Antibody recognition of a viral HNH nuclease domain-containing protein

The surface covered here is a mixed one: a greasy patch of helix and strand, bordered by polar residues and by a loop rich in acidic side chains. It belongs to a viral HNH nuclease domain-containing protein, and the binder is an antibody Fv, a heavy-chain and a light-chain variable domain. The structures and binding effects described here are all computed predictions; none has been measured. Residues are numbered sequentially along each chain shown, not by an antibody scheme.

Target sequence: MNIYERLHSKGVLNVATGCIEFSGYRSNGYGIIKLNGKNQKAHRVSYILEHGEIPEGMVVRHKCDNPACFNVAHLELGTQQDNIKDMHERGRSKRVISDMDIAEIQASKESSKTLADRYGVTTRRINQLR

Starting antibody: VH: DVQLQESGPSLVKPSQTLSLTCSVTGDSIKASRWSWIRKFPGNRLEYMGYVLNDRIRKYNPSLKSRISITRDTSKNQYYLDLNSVTTEDTATYYCANRILDYWGQGTLVTVSA VL: DIVLTQSPATLSVTPGNSVSLSCRASQSVDWLFHWYQQKSHESPRLLIKYLDFRESGIPSRFRGRGRGTRFRLSINSVETEDFGMYFCQQGFTTRWTFGGGTKLEIK

Computed backbone of the complex, before any changes:
Amino acid sequence: MNIYERLHSKGVLNVATGCIEFSGYRSNGYGIIKLNGKNQKAHRVSYILEHGEIPEGMVVRHKCDNPACFNVAHLELGTQQDNIKDMHERGRSKRVISDMDIAEIQASKESSKTLADRYGVTTRRINQLR
Amino acid sequence: DVQLQESGPSLVKPSQTLSLTCSVTGDSIKASRWSWIRKFPGNRLEYMGYVLNDRIRKYNPSLKSRISITRDTSKNQYYLDLNSVTTEDTATYYCANRILDYWGQGTLVTVSA
Amino acid sequence: DIVLTQSPATLSVTPGNSVSLSCRASQSVDWLFHWYQQKSHESPRLLIKYLDFRESGIPSRFRGRGRGTRFRLSINSVETEDFGMYFCQQGFTTRWTFGGGTKLEIK
């Protein structure tokens, strides 16, 4: 399989959001794929396959706020400063948690670890909401 | 399908500015890398640089003081300006998108007195 | 700058035979490596991106491989339409560079 096929073989379409969610190993909510002996973030690989290398000083951000998503339509470049600002604006979490998300978290019987991975936040943040 | 078309003068005098336009159809230039490449006599290709958005422009260091790549998203066009040309800038100039997957047809620019 | 050295400069082949074109990088370019074809009076055409990913519409007789600093483009059973120039390109650094090219010509 070529690099594109290897990435997309691990993609699961979420029809409600249009996200293509990485189904393999995740670290802090980000999909991780091994290419040429090196671990790579799946969304960064998806961006590079479509647009080329990521310029120095730039990061690939999710428009959808789903760290597991690698749908290139949901990705954009930002500065490291833009990424830091967005994290602070999200109430000291890595992702904005909506009122609907809070209700889902509070009603769920799933582990805080599972919920943290789903919402792209720390287990501490999930525990705080419960 | 993306199509790219170069336009501009075919003859430029030494010390003048070479200005080319790339017109793009079939995709928006807003989000992607849009590049200029040139091919010298003798088949040597040189990547000149790109524009990506309003903040990101990267140029080949050998051209940095002479080159400007800009865009106009309302016209879906991007541009090459190369200042202070010499006969060594005689080449076929190409525009290309992203990872150079689509290229324009190329335009020969001759720099001659 | 990363220098890409292509060899041979010219490769003469009878249609139906297979060939392999070489490109060597002065330092590792990871998987950010591409091949282009340019026929007479045409623009360059992307053949294979990211080591081994054939672009849409490229025949399966074209295959790329390589790792680190050594890369090859294989053409199994060369057809008359395959004659022309072949260039390798690295996308690893922000200053992309091309190889000097290999001319594939009829023997």
């Amino acid at each position: 399989m070529n690099i594109y096929e290897r990435l997309h073989s691990k993609g699961v379409l979420n029809v409600a959001t249009g996200c293509i969610e990485f189904s393999g190993y995740r670290s802090n909510g980000y999909g991780i794929i091994k290419l040429n002996g090196k671990n790579q973030k799946a969304h960064r690989v998806s961006y590079i396959l479509e647009h080329g290398e990521i310029p120095e000083g730039m990061v690939v951000r999710h428009k959808c706020d789903n760290p597991a998503c690698f749908n290139v339509a949901h990705l954009e470049l930002g500065t490291q400063q833009d990424n830091i600002k967005d994290m602070h604006e999200r109430g000291r979490s890595k992702r904005v948690i909506s009122d609907m998300d809070i209700a889902e978290i509070q009603a769920s019987k799933e582990s805080s670890k599972t919920l943290a991975d789903r919402y792209g936040v720390t287990t501490r943040r999930i525990n705080q909401l419960r | 399908d993306v199509q790219l078309q170069e336009s501009g003068p075919s003859l430029v005098k030494p010390s003048q500015t070479l200005s080319l336009t790339c017109s793009v159809t079939g995709d928006s230039i807003k989000a992607s890398r849009w590049s200029w490449i040139r091919k010298f006599p003798g088949n040597r290709l040189e990547y000149m640089g790109y524009v990506l958005n309003d903040r990101i422009r990267k140029y080949n260091p050998s051209l940095k003081s002479r080159i400007s790549i800009t865009r106009d998203t309302s016209k879906n066009q991007y541009y090459l300006d190369l200042n202070s040309v010499t006969t060594e800038d005689t080449a076929t100039y190409y525009c290309a998108n992203r990872i150079l997957d689509y290229w324009g047809q190329g335009t020969l620019v001759t720099v001659s007195a | 700058d990363i220098v890409l050295t292509q060899s041979p400069a010219t490769l003469s082949v009878t249609p139906g035979n297979s060939v392999s074109l070489s490109c060597r990088a002065s330092q590792s370019v990871d998987w950010l490596f591409h091949w282009y074809q340019q026929k007479s009076h045409e623009s360059p055409r992307l053949l294979i991106k990211y080591l081994d990913f054939r672009e849409s519409g490229i025949p399966s007789r074209f295959r790329g491989r390589g790792r680190g600093t050594r890369f090859r483009l294989s053409i199994n059973s060369v057809e008359t339409e395959d004659f022309g120039m072949y260039f390798c390109q690295q996308g690893f650094t922000t200053r992309w560079t091309f190889g000097g090219g290999t001319k594939l010509e009829i023997k």

On the target, Ile3, Leu35, Val45, Ile48 and Leu49 form the greasy patch, Asn2, Asn36, Lys38 and Gln40 lie around it, and Glu50, Glu53 and Glu56 supply negative charge. In the starting model, light-chain Trp31 and Tyr50 cover the greasy patch, while heavy-chain Arg33 and Arg98 pair with Glu53 and Glu50. Each step below applies two changes to the working design, which is replaced only when the modelled interaction gets stronger.

The first step puts serine in place of heavy-chain Leu52, in the second loop, and aspartate in place of light-chain Tyr50, also in the second loop. Leu52 rests against target Leu77; Tyr50 covers Ile48 and Leu49 and hydrogen-bonds to the backbone of Ile48. The modelled interaction gets far weaker, and the working design stays. The model cannot place this variant reliably, so there are no new contacts to read. Both changes remove nonpolar surface, a plausible reason for the loss.

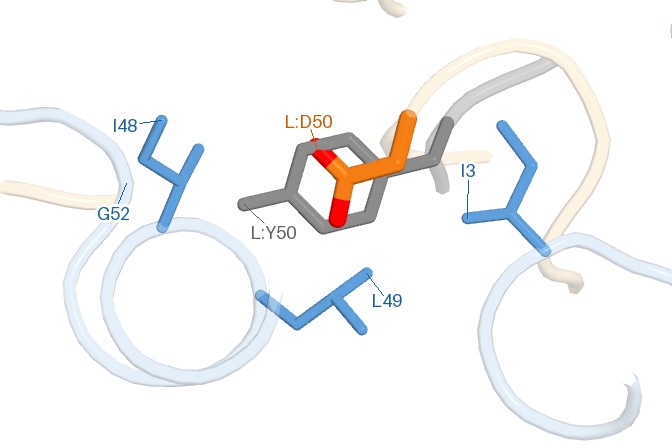
Light-chain aspartate in place of Tyr50 near target Ile3, Ile48, Leu49 and Gly52, with the old side chain gray, the new one orange and the target's residues blue. In every panel, a dashed line is a polar contact in that particular model; only those that persist from model to model count as bonds in the text.

Next come two light-chain changes: methionine in place of Phe53, in the second loop, and arginine in place of Thr93, in the third. Phe53 lies against target Asn2 and Tyr4, and Thr93 only grazes Glu53. The calculation strongly favors the pair, which becomes the working design. Met53 keeps both neighbors, while Arg93 finds no steady partner. Elsewhere, heavy-chain Arg33 now packs against Gly52 and Glu53, and heavy-chain Tyr50 hydrogen-bonds to Glu53. Added positive charge near an acidic loop may help, but the contacts do not settle which change matters.

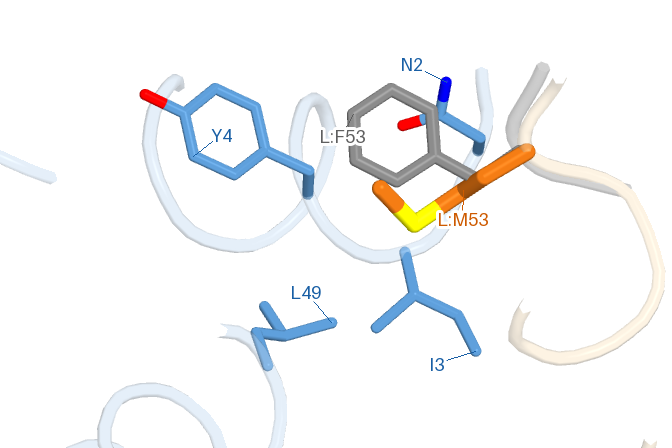
Light-chain methionine in place of Phe53, with target Asn2, Ile3, Tyr4 and Leu49.

This step places phenylalanine in place of heavy-chain Tyr50 and arginine in place of light-chain Asp52, both in second loops. Tyr50 hydrogen-bonds to and packs against target Glu53; Asp52 sits against Asn2. The modelled interaction gets weaker, so the working design is kept. Phe50 turns to Pro55, Arg52 has no steady contact, and heavy-chain Arg33 loses its hold on Gly52 and Glu53. Light-chain Thr94 does gain a hydrogen bond to Glu53. Phenylalanine lacks the hydroxyl needed for tyrosine's hydrogen bond, which probably contributes.

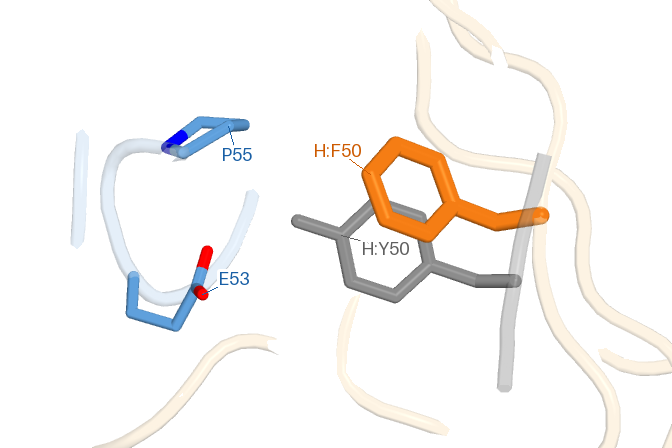
Heavy-chain phenylalanine in place of Tyr50, with target Glu53 and Pro55.

Two third-loop positions follow: proline in place of heavy-chain Ile99 and aspartate in place of light-chain Thr94. Ile99 has only marginal contact with the target, and Thr94 packs against Glu53. The modelled interaction gets stronger, and both changes are carried forward. Pro99 has no steady contact, but Asp94 hydrogen-bonds to the backbone of Glu56. Light-chain Asp30 now forms a salt bridge with Lys38 and a hydrogen bond from its own backbone to Asn36, while heavy-chain Tyr50 loses its bond to Glu53. The new polar contacts probably outweigh the lost one, though neither change is tested alone.

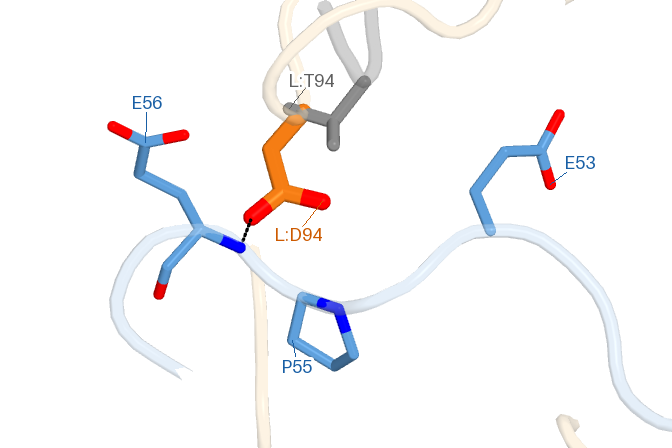
Light-chain aspartate in place of Thr94, with target Glu53, Pro55 and Glu56.

Now the light-chain first loop receives threonine in place of Asp30 and glycine in place of Leu32. Asp30 holds Lys38 and Asn36 as just described; Leu32 packs against target Ile48 and Glu53. The calculation strongly disfavors this pair, and the working design stands. Thr30 keeps the backbone bond to Asn36 but not the salt bridge, and Gly32 is left with a marginal contact to Glu53. The lost charge pairing and lost greasy surface could each contribute.

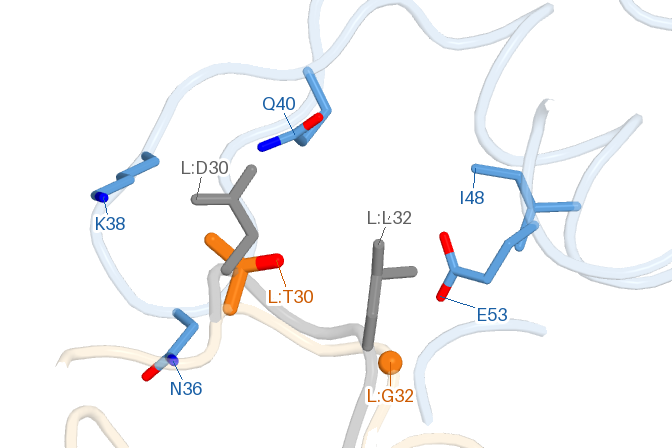
Light-chain threonine in place of Asp30 and glycine in place of Leu32, with target Asn36, Lys38, Gln40, Ile48 and Glu53.

Here lysine goes in place of heavy-chain Arg98, in the third loop, and asparagine in place of light-chain His34, in the first. Arg98 forms a salt bridge with target Glu50, and His34 hydrogen-bonds to Glu53. The result is a far weaker modelled interaction, and neither change is kept. Both new residues lack steady contacts. Light-chain Asp30 also leaves Lys38 and Asn36 for Gln40, although Val29 makes a backbone bond to Asn36. Losing the Asp30 charge pair may matter as much as the two replaced side chains.

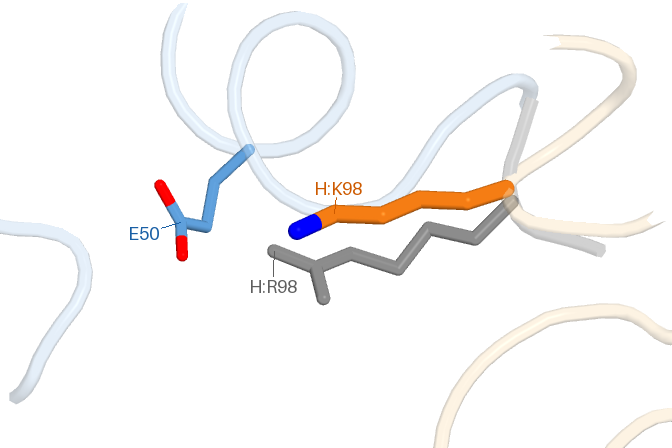
Heavy-chain lysine in place of Arg98, with target Glu50.

Threonine in place of light-chain Asp30 returns, this time beside isoleucine in place of light-chain Asp52. Asp30 again starts with its links to Lys38 and Asn36, and Asp52 packs against Asn2. Once more the modelled interaction gets far weaker, leaving the working design unchanged. Ile52 still packs against Asn2, but Thr30 only grazes Asn36, even as Val29 gains a backbone bond there. Uncharged threonine cannot form a salt bridge with Lys38, a likely part of the loss.

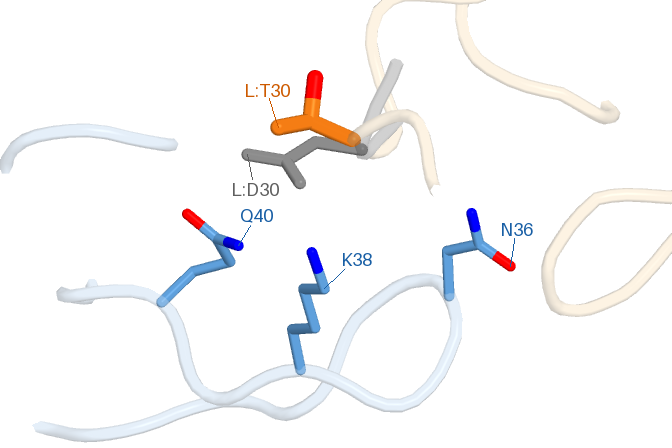
Light-chain threonine in place of Asp30, with target Asn36, Lys38 and Gln40.

The light-chain second loop then takes glutamate in place of Tyr50 and glutamate in place of Asp52. Tyr50 covers target Ile48 and Leu49 and bonds to the backbone of Ile48; Asp52 packs against Asn2. The pair is strongly disfavored by the calculation and is dropped. Glu52 actually gains contacts, packing against Ile3 and bonding to its backbone. Glu50, however, keeps only its packing on Ile48, and Met53 loses Leu49. A charged side chain is probably a poor substitute for an aromatic one on this greasy patch.

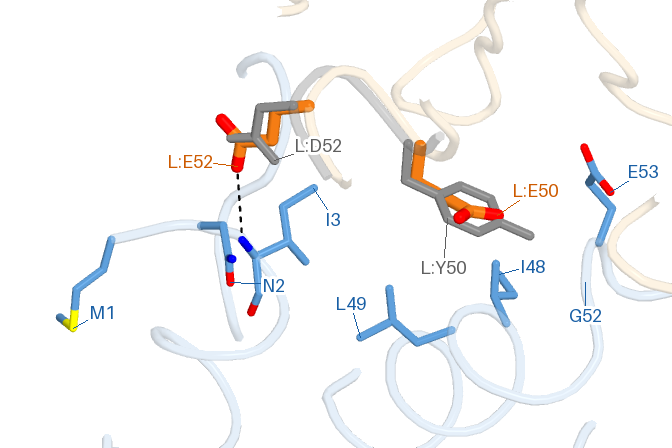
Light-chain glutamate in place of Tyr50 and of Asp52, with target Met1, Asn2, Ile3, Ile48, Leu49, Gly52 and Glu53.

Glutamate in place of heavy-chain Asp54, in the second loop, is paired with serine in place of light-chain Gly91, in the third. Asp54 has no steady target contact, and Gly91 only skims Glu53. The modelled interaction gets stronger, so both changes enter the working design. Glu54 still touches nothing steadily, whereas Ser91 hydrogen-bonds to and packs against Glu53. Light-chain Tyr50 also bonds to Glu53, and Leu51 packs against Ile3. Serine's small polar side chain, absent in glycine, offers a likely reason.

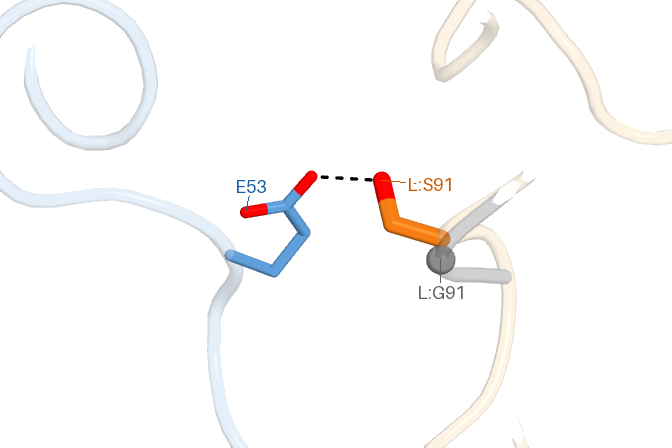
Light-chain serine in place of Gly91, with target Glu53.

Proline in place of light-chain Leu51 and serine in place of light-chain Asp94 come next. Leu51 packs against target Ile3; Asp94 bonds to the backbone of Glu56 despite the like charge of that residue's side chain. The modelled interaction gets far weaker, and the working design remains. Pro51 has no steady contact, and Ser94 only grazes Glu53. Asp30 loses both Lys38 and Asn36, while heavy-chain Arg98 gains a salt bridge with Glu50. The new pairing apparently does not make up for the lost ones.

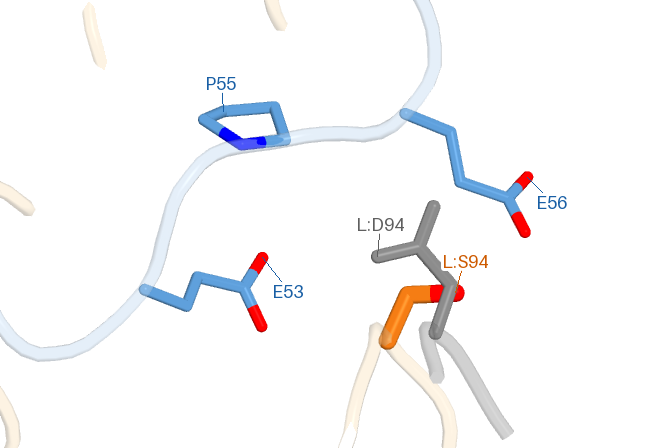
Light-chain serine in place of Asp94, with target Glu53, Pro55 and Glu56.

Leucine now stands in place of heavy-chain Arg33 and phenylalanine in place of light-chain Trp31, both in first loops. Arg33 packs against target Glu53 and bonds to its backbone; Trp31 spans Ile3, Leu35, Gln40, Val45, Ile48 and Leu49. The modelled interaction is essentially unchanged, so the working design is not replaced. Leu33 makes only marginal contact, but Phe31 keeps every Trp31 neighbor except Leu49, and light-chain Asp52 bonds to the backbone of Ile3. Retained aromatic, nonpolar surface may explain much of the tolerance.

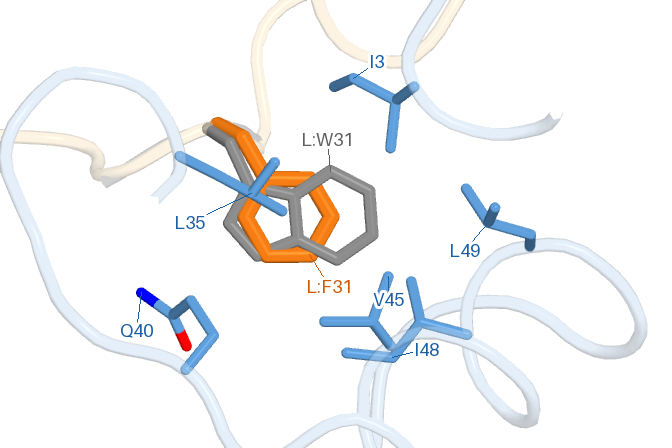
Light-chain phenylalanine in place of Trp31, with target Ile3, Leu35, Gln40, Val45, Ile48 and Leu49.

The same heavy-chain position is revisited with valine in place of Arg33, alongside glycine in place of light-chain Ser28, in the first loop. Arg33 has the Glu53 contacts just described, and Ser28 hydrogen-bonds to Lys38. This time the modelled interaction gets weaker, and the pair is set aside. Val33 only grazes Pro55, Gly28 touches nothing steadily, and light-chain Leu51 leaves Ile3. Glycine has no side chain to replace serine's bond to Lys38, which may contribute.

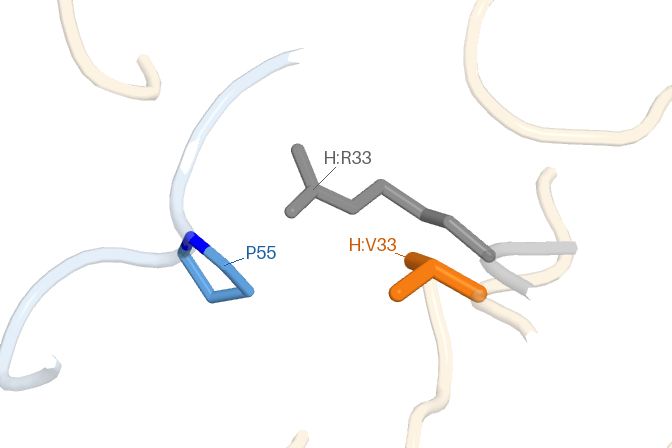
Heavy-chain valine in place of Arg33, with the old binder laid onto the new pose and target Pro55 shown.

Two light-chain residues change again: threonine in place of Met53 and glutamine in place of Ser91. Met53 packs against target Asn2, Tyr4 and Leu49, and Ser91 bonds to Glu53. The calculation strongly disfavors the result, and the working design holds. Thr53 keeps only Asn2, and Gln91 barely reaches Glu53. Tyr50 loses Glu53 and Asp94 loses the Glu56 backbone, though heavy-chain Lys58 gains a salt bridge with Glu53. Threonine's smaller, less greasy side chain probably explains the reduced packing.

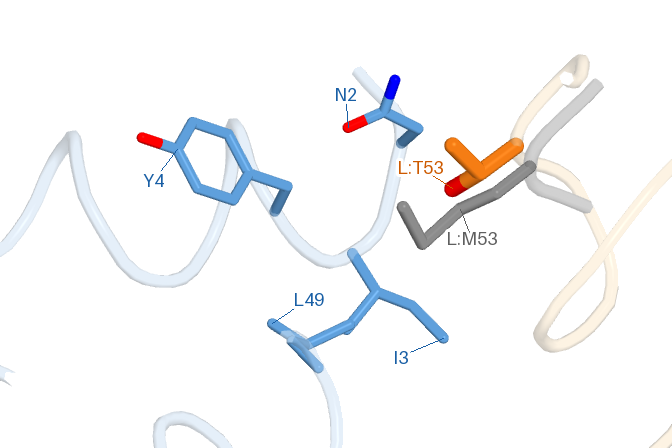
Light-chain threonine in place of Met53, with target Asn2, Ile3, Tyr4 and Leu49.

Phenylalanine is used twice here, in place of heavy-chain Arg33 and in place of light-chain Tyr50. Arg33 holds Glu53, while Tyr50 packs against Ile48, Leu49 and Glu53 and hydrogen-bonds to Glu53. The modelled interaction gets far weaker, and the working design is retained. Phe33 finds His51 and Pro55, and Phe50 still covers Ile48 and Leu49 but loses Glu53. Without tyrosine's hydroxyl, that hydrogen bond cannot form, a probable part of the cost.

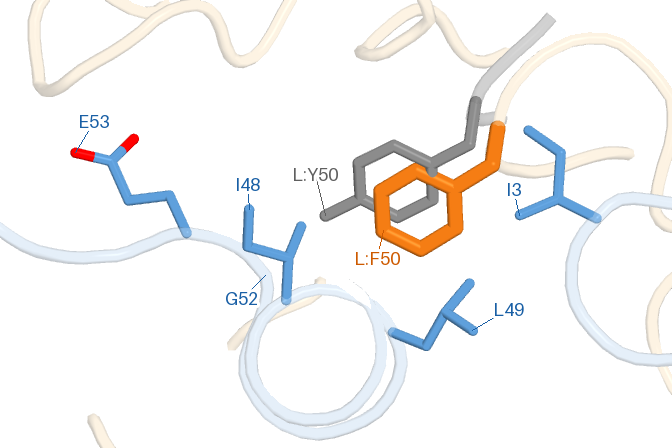
Light-chain phenylalanine in place of Tyr50, with target Ile3, Ile48, Leu49, Gly52 and Glu53.

In the heavy-chain second loop, methionine goes in place of Tyr50 and isoleucine in place of Leu52. In the current model these residues have only marginal contacts, with target Pro55 and Leu77 respectively. The modelled interaction stays about the same, so neither change is carried forward. Met50 has no steady contact and Ile52 grazes Pro55, while Arg33 gains hydrogen bonds to Tyr47 and the backbone of His51. With little contact to lose, a small effect is unsurprising.

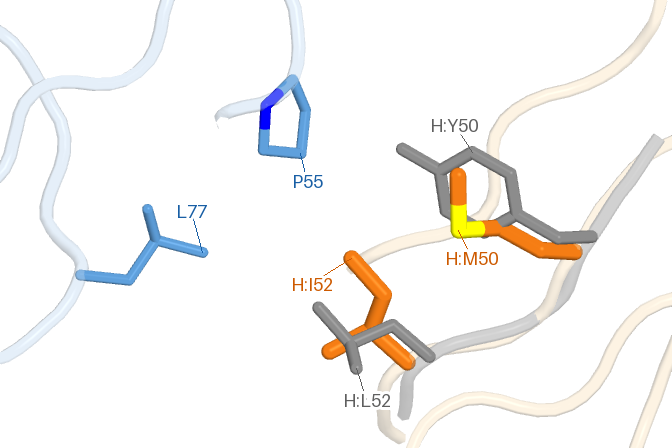
Heavy-chain methionine in place of Tyr50 and isoleucine in place of Leu52, with target Pro55 and Leu77.

Methionine in place of light-chain Leu51 joins histidine in place of light-chain Ser91. Leu51 packs against target Ile3, and Ser91 bonds to Glu53. The modelled interaction gets weaker, and the working design stays. His91 preserves the Glu53 contacts, but Met51 moves to Asn36, Tyr50 loses Glu53, and Asp94 loses its bond to the Glu56 backbone. Asp94 now lies near Glu53 as well, where like charges may repel.

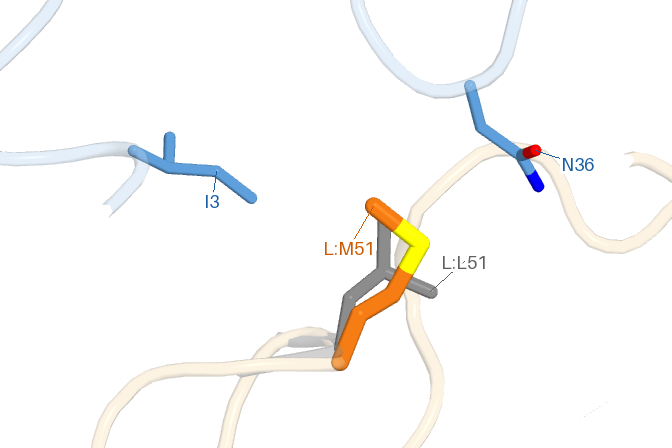
Light-chain methionine in place of Leu51, with target Ile3 and Asn36.

This step sets glutamine in place of heavy-chain Arg98 and tyrosine in place of light-chain Trp31. Arg98 now forms its salt bridge with Glu53, and Trp31 spans the greasy patch as before. The calculation finds practically no difference, and the working design is unchanged. Gln98 has no steady contact, but Tyr31 keeps all of Trp31's neighbors except Leu49, and Asp52 bonds to the backbone of Ile3. The retained aromatic ring may help offset the lost salt bridge.

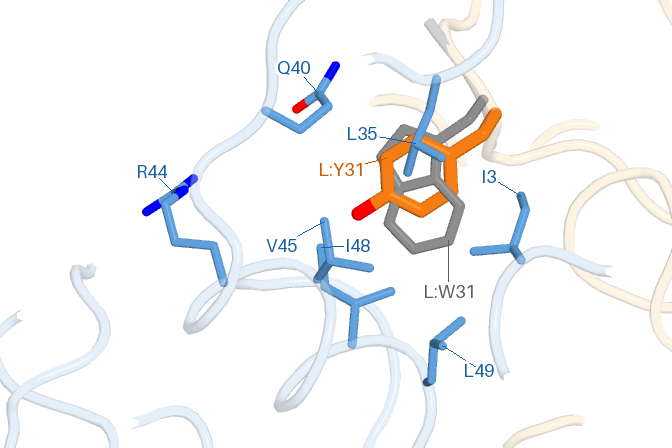
Light-chain tyrosine in place of Trp31, with target Ile3, Leu35, Gln40, Arg44, Val45, Ile48 and Leu49.

The best design overall is the one reached with heavy-chain Glu54 and light-chain Ser91. It also carries heavy-chain Pro99 and light-chain Met53, Arg93 and Asp94, and its modelled interaction is far stronger than the starting antibody's.

Best design: VH: DVQLQESGPSLVKPSQTLSLTCSVTGDSIKASRWSWIRKFPGNRLEYMGYVLNERIRKYNPSLKSRISITRDTSKNQYYLDLNSVTTEDTATYYCANRPLDYWGQGTLVTVSA VL: DIVLTQSPATLSVTPGNSVSLSCRASQSVDWLFHWYQQKSHESPRLLIKYLDMRESGIPSRFRGRGRGTRFRLSINSVETEDFGMYFCQQSFRDRWTFGGGTKLEIK

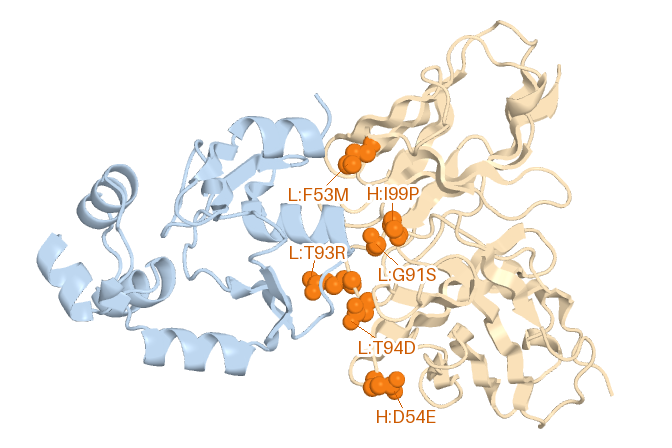
The whole complex, with the target pale blue, the binder pale orange and the side chains that differ from the start shown as orange spheres.

For this target, the predictions favor a light chain that does most of the work. Position 31 wants a broad aromatic side chain over Ile3, Leu35, Val45 and Ile48; tryptophan, phenylalanine and tyrosine all appear workable. Position 50 seems to want tyrosine, which joins greasy contact with a hydrogen bond: aspartate, glutamate and phenylalanine each appear in far weaker pairs. Leucine at 51 and methionine at 53 suit the neighboring nonpolar surface, and Leu32 may add to it.

Around that patch, the predictions favor aspartate at light-chain 30, facing Lys38, and serine at 28. Near the acidic loop, they favor a small polar serine at 91 and an aspartate at 94 that reaches the Glu56 backbone, although another acid there risks repulsion. Heavy-chain positions 33 and 98 can contact the glutamates through arginine, but leucine at 33 and glutamine at 98 each appear in pairs with little net effect, so neither arginine looks indispensable. What to avoid is charge over the greasy patch, loss of the Asp30 pairing, and shrinking side chains that fill the surface. Because changes came in pairs, these remain computed tendencies, not proven effects of single residues.